A tryptophan on a surface loop is the landmark of this site, with aliphatic residues, prolines and several acidic side chains nearby. The target is a Nudix hydrolase domain-containing protein from Actinomycetes, and the binder is a nanobody. Every structure here, like every gain, loss or tie, comes from computation rather than measurement.

Target sequence: MEPLAAEVWVIDPACTHVLLVRHRWRGWVPPGGKVEPGETPRAAASRELVEETGVWAELLPVPAAVSVRSYRADWSPTLGLSYAAIVDRDVPLDGQSGQPPRWFDLGEEWESVFPEDRGRIRAHVRRLAAGRSGAAC

Starting nanobody: QGQLVESGGGLVQPGGSLRLSCADAGSSFAINELAWYRQAPGKERELVARIDPEDDTYYADFVKGRFTISRDNAKSTLYLQMNSLKPEDTAMYYCARYSTENFRLRVYWGQGTRVTVSA

Predicted structure:
Amino acid sequence: MEPLAAEVWVIDPACTHVLLVRHRWRGWVPPGGKVEPGETPRAAASRELVEETGVWAELLPVPAAVSVRSYRADWSPTLGLSYAAIVDRDVPLDGQSGQPPRWFDLGEEWESVFPEDRGRIRAHVRRLAAGRSGAAC
Amino acid sequence: QGQLVESGGGLVQPGGSLRLSCADAGSSFAINELAWYRQAPGKERELVARIDPEDDTYYADFVKGRFTISRDNAKSTLYLQMNSLKPEDTAMYYCARYSTENFRLRVYWGQGTRVTVSA
């Protein structure tokens, strides 16, 4: 399925905040982007995370979420994979020009063209808190 | 969790050289990303250089070839060779170790070593 996108939900160990980047048209979104030819979604997510935030974090083994979104003009579906990473909030950040990273409290709203993202991230955080992985919360 | 201890700072004239060392008593030195940061009075801490486990390096633009980051895994020691020092390089220099512990990325900081470059 093309196009394919990958992103990372970067969560602090207390599971209270998410790291987002500012997109000129989309508002605050998880670090991420298009999966390039010959690249796995996991590799794309890791690459985009480093490019957009300067953070070299290991992604959790299991993807956090999958989404399918149709583009308006041609109705073709776009598959999106959301991975997760756990990162202390004092880890230094180095954003791209025009797309600065920022930590947001999961209890508050942020500007985004994807308002469902907060709910999706909060649901995943609750699963991490209840799970046996020991990676967060 | 080992302690990071920096040394090698001091007072130097413009154009001079210093070599900073960071001894890391931690158990995973060879597999971690390591970095030097600096903080001048009244400024934010900024990246100077970093080195990954495969010895790939990155340098901030202001370094302009004057500094070299390296490490000795046998001694668990990170180095920063600083040449052609300028007054603008005056700062507290910190080493940092990035560790992933149970899938959690953490950063550990040393206490810092002071570098003063003055005429």

Numbering runs sequentially along each chain, not by an antibody scheme. CDR3 supplies most of the starting interface, pairing its backbone with target I86 and D88. Binder E33 and R50 lie against the tryptophan, W56, while framework Y37 and W109 meet target P92. Each mutant is made from the best design so far, the template.

The first mutant is Y98I/V107L, in CDR3, where Y98 grazes target V91 and P92, and V107 rests on D90 and V91. Relative to the template, it greatly weakens the predicted association. No reliable pose emerges, so the contacts cannot say which substitution is responsible.

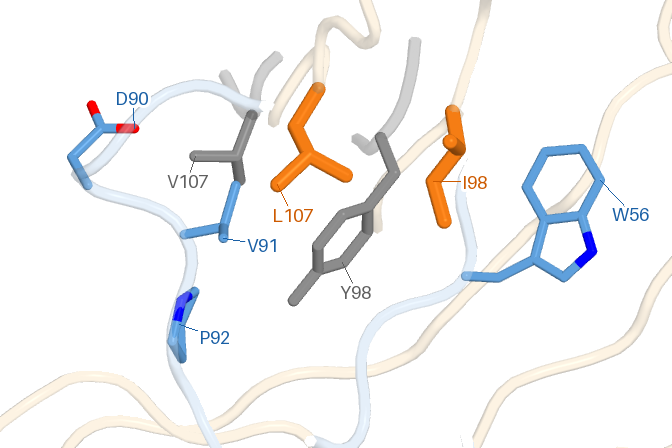
Y98I/V107L near target W56, D90, V91 and P92, with old side chains gray, new ones orange and target residues blue. These views use one predicted model apiece and draw its polar contacts as dashes; only those that persist from model to model count as bonds in the text.

Consider L105Q. This CDR3 leucine sits among target A57, V87 and V91, and its backbone makes the hydrogen bonds to I86 and D88. Predicted affinity is lowered, and the binder cannot be placed with confidence. A polar amide is probably a poor match for those nonpolar neighbours.

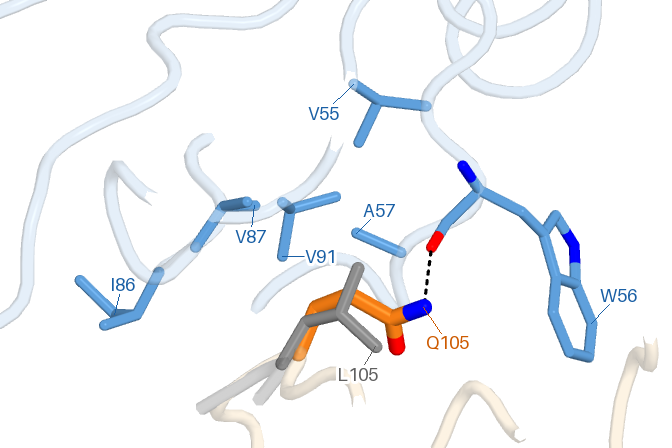
L105Q among target A57, I86, V87 and V91.

N102L/L105H changes the same leucine along with N102, which hydrogen-bonds to the backbone of target G134. This one is dropped, as it is predicted to bind far worse. There is no trustworthy pose; histidine may suit the nonpolar patch badly, but its effect cannot be separated from that of N102L.

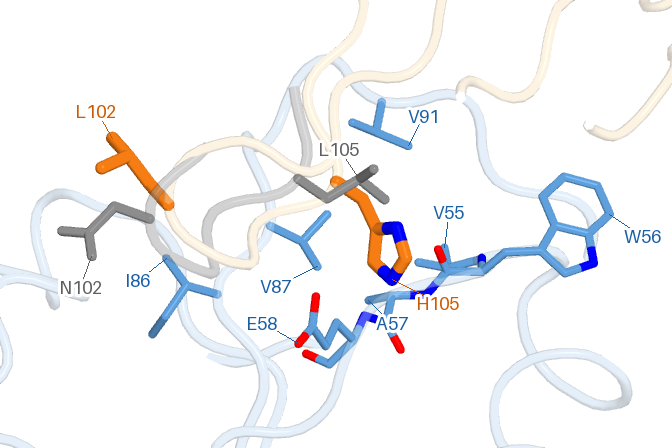
N102L/L105H laid onto the template's pose, by target A57, E58, V87 and V91.

R104I replaces a CDR3 arginine that lies against target P13, I86 and A135 and hydrogen-bonds to the A135 backbone. In the calculation it appears to boost binding greatly, and it becomes the template. Isoleucine keeps the contacts with P13 and I86 and gives up the hydrogen bond. That hydrophobic surface likely prefers a compact, branched side chain to a flexible, charged one.

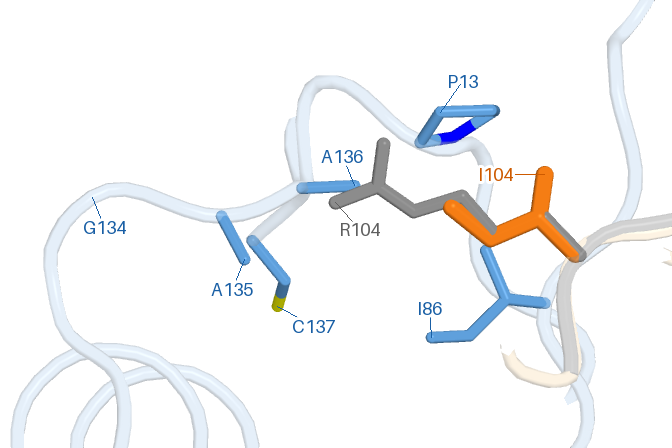
R104I beside target P13, I86 and A135.

E33M/V107W alters the CDR1 glutamate on target W56 and the CDR3 valine, which now touches target D90, V91 and P92. The pair sharply weakens the modelled association and leaves no dependable pose. Tryptophan may be too bulky for the valine's place, though methionine could contribute.

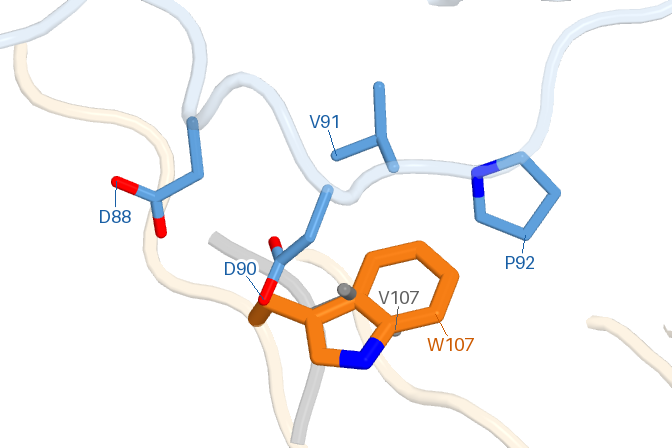
V107W by target D88, D90, V91 and P92.

Take E33P/N102D next. In the template, E33 leans on target W56, while N102 has no lasting partner. Computed affinity is about the same, and the template stays. The backbone of D102 gains a hydrogen bond to target R132, but P33 leaves W56 and binder Y98 loses its packing on V91 and P92. The gains and losses may simply cancel.

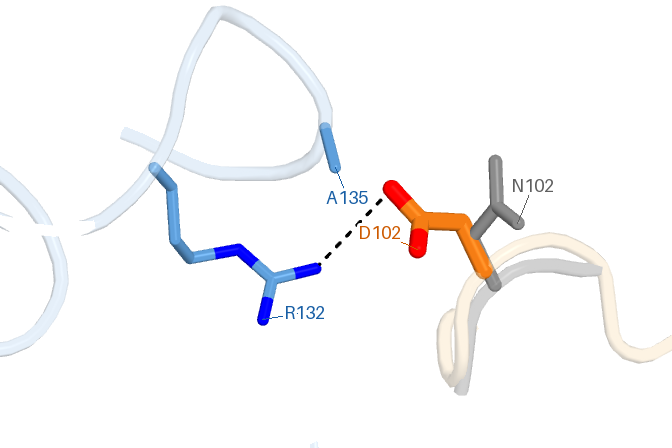
N102D with target R132 and A135.

E33V/I104L/V107I changes the binder residues on target W56, on P13 and I86, and on the stretch from D90 to P92, respectively. It is discarded, with much poorer binding expected. No convincing pose is available to explain why. The two CDR3 substitutions look conservative, so side-chain shape may matter there, but neither is tested alone.

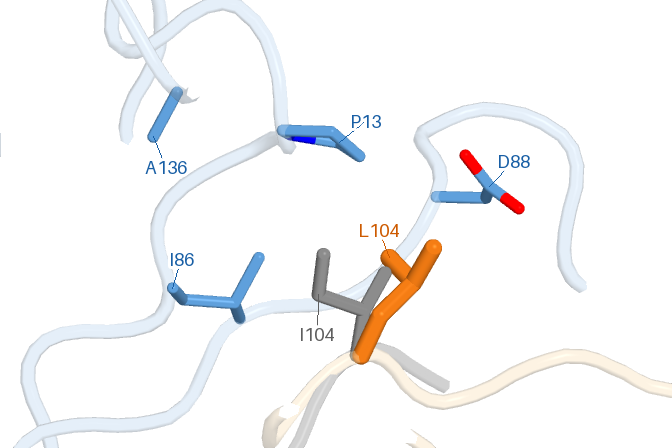
I104L near target P13, I86 and D88.

Y98L/F103G/L105I lies wholly in CDR3: Y98 contacts target V91 and P92, F103 covers E58, L60 and P61, and L105 occupies its nonpolar patch. The mutant appears to compromise predicted binding severely, and its placement is uncertain. Losing two aromatic rings, loosening the loop with glycine and reshaping the leucine could each cost something.

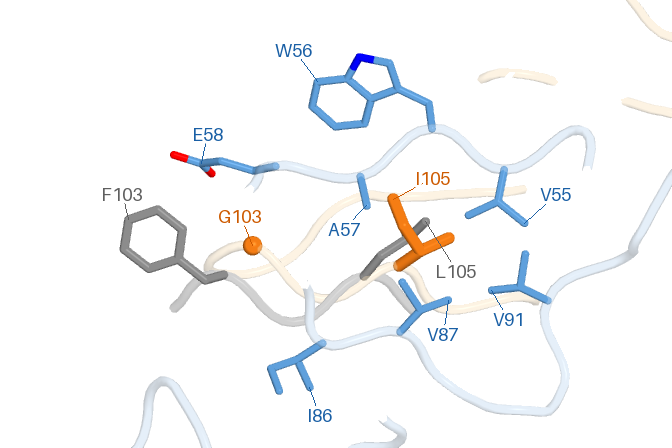
F103G/L105I by target A57, E58, V87 and V91.

D52S/L105I pairs that same isoleucine with a change to a CDR2 aspartate that only brushes target W56. Against the template, it greatly weakens the computed association, again without a reliable pose. Since D52 makes so little contact, suspicion falls on isoleucine, whose branch next to the backbone may fit poorly, though D52S is not cleared.

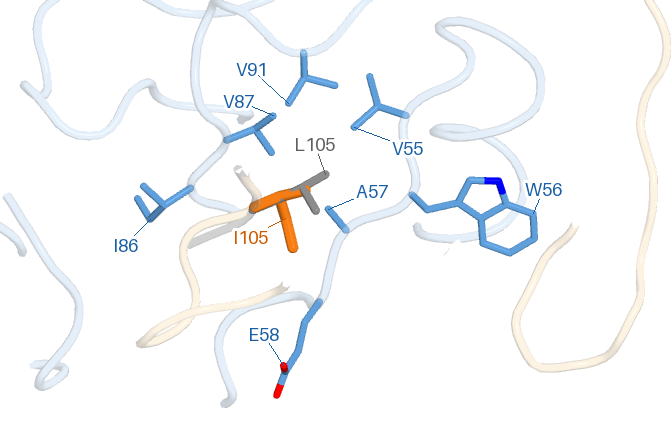
L105I among target A57, I86, V87 and V91.

Now consider E33W/Y98W/F103M, whose original residues touch target W56, the V91 and P92 pair, and the group of E58, L60 and P61. Predicted affinity is neither clearly raised nor lowered, so the template stands. Both tryptophans reach W56, W98 retains P92, and methionine holds only L60. These positions seem accommodating, with added aromatic contact perhaps offsetting what the phenylalanine provided.

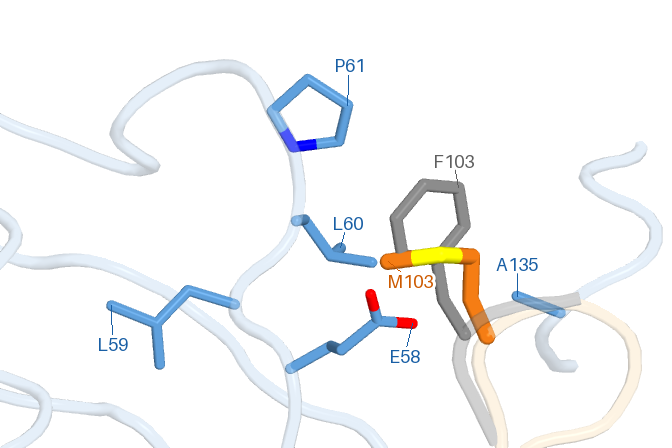
F103M against target E58, L60 and P61.

D52T/Y58K is confined to CDR2, where D52 skims target W56 and binder Y58 has no persistent contact. It is a keeper, predicted to bind better, and becomes the template. K58 forms a salt bridge with target D94, while T52 makes no steady contact in this model. The new charge pair is the likely reason, although the two substitutions arrive together.

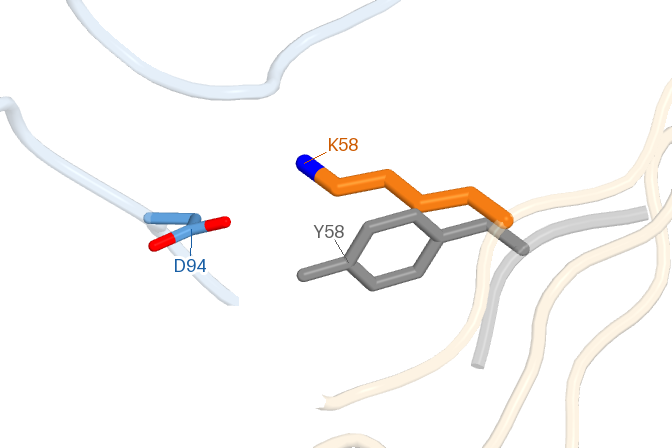
Y58K and target D94.

I31T/E33V/Y98F changes I31 in CDR1, which has no regular partner, E33 on target W56, and Y98 on target V91 and P92. By the calculation it appears to improve binding, and all three are carried forward. V33 and F98 keep their predecessors' partners, T31 stays out of contact, and binder R106 loses its packing against target D88. Less polar side chains on these nonpolar surfaces plausibly help, but no single substitution can take the credit.

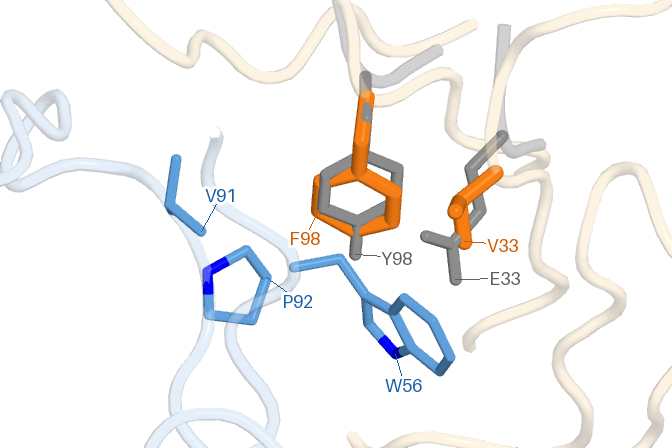
E33V/Y98F with target W56, V91 and P92.

V33P/K58H revisits the valine on target W56 and the lysine paired with target D94. Relative to the template, it weakens the predicted association. Proline still touches W56, but histidine loses the salt bridge, and binder R50 takes up D94 instead. That replacement may not make up for the lysine, or proline may strain CDR1.

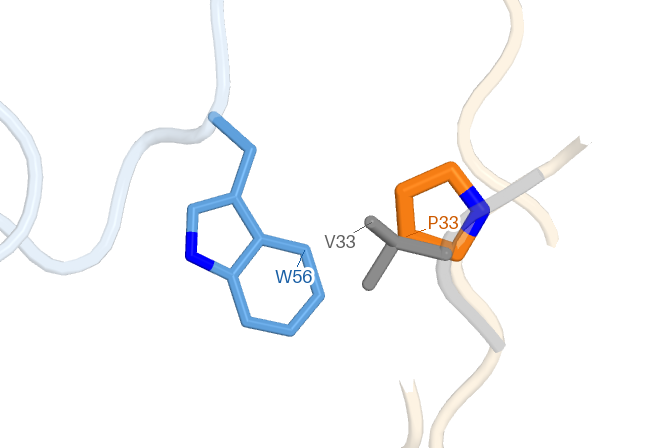
V33P beside target W56.

Consider F103Y, which adds a hydroxyl to the ring lying over target E58, L60 and P61. Modelled affinity is essentially unchanged, and phenylalanine stays. Tyrosine has the same partners, suggesting that the ring does the work and the hydroxyl adds little.

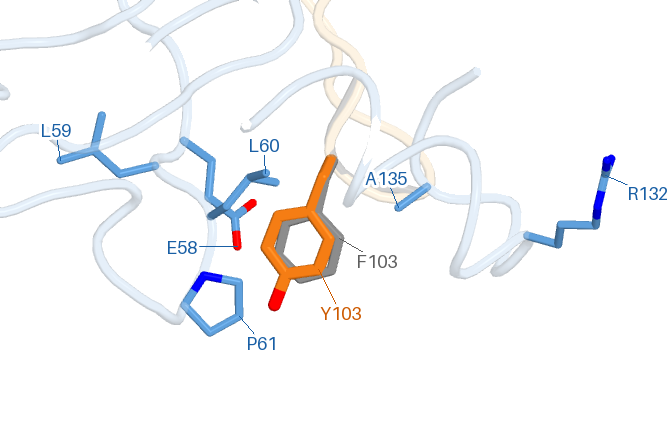
F103Y over target E58, L60 and P61.

F103L/L105D replaces that ring and the leucine among target A57, V87 and V91. It is dropped, being predicted to bind worse. D105 keeps the backbone pairing and adds a hydrogen bond to the backbone of target E58, a residue that binder T100 now touches too. However, D105 loses V91, and L103 reaches only L60. Reduced packing and a carboxylate in nonpolar surroundings probably outweigh the additions.

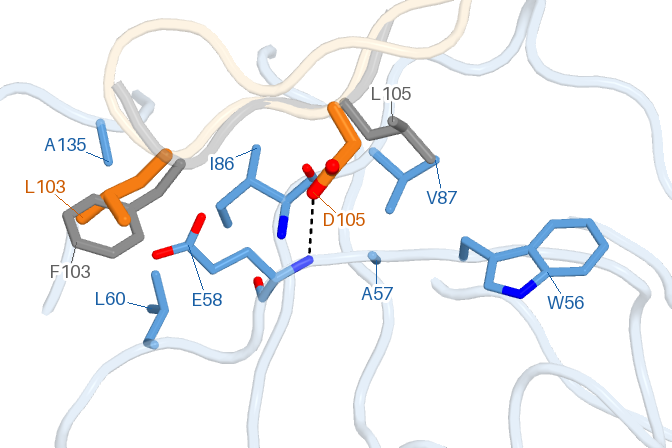
F103L/L105D near target A57, E58, L60 and V87.

The best of the series is I31T/E33V/D52T/Y58K/Y98F/R104I, predicted to bind far better than the start. Its interface is modelled with confidence, and in that model T52 also lies against target W56.

Final nanobody: QGQLVESGGGLVQPGGSLRLSCADAGSSFATNVLAWYRQAPGKERELVARITPEDDTKYADFVKGRFTISRDNAKSTLYLQMNSLKPEDTAMYYCARFSTENFILRVYWGQGTRVTVSA

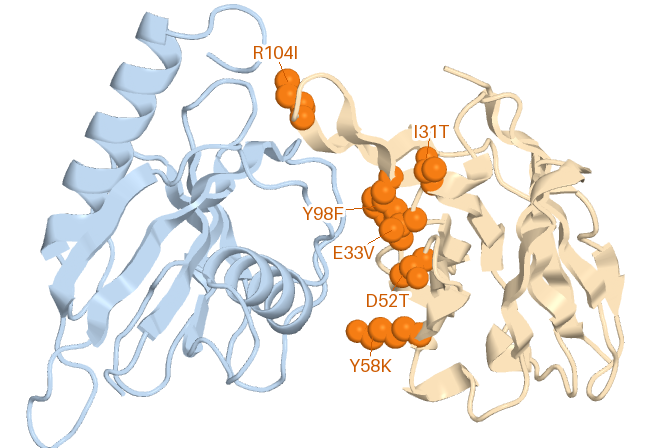
The whole final complex, target pale blue and binder pale orange, with side chains that differ from the start as orange spheres.

For this target, the predictions favor a closely fitted hydrophobic CDR3. That means leucine at 105, against target A57, V87 and V91 with its backbone paired to I86 and D88; isoleucine rather than arginine at 104, on P13 and I86; and valine at 107, beside D90 to P92. Either phenylalanine or tyrosine serves at binder position 103. Around this core, the preferred design has an aromatic ring at 98 joining Y37 and W109 on target P92, valine at 33 on target W56, and positive charges at 58 and 106 for target D94 and D88.

The predictions argue against polar or charged residues at binder position 105 and against giving up the lysine at 58. Every mutant with isoleucine at 105 or something larger than valine at 107 also fares much worse, always alongside other substitutions, so even conservative changes in that core deserve caution.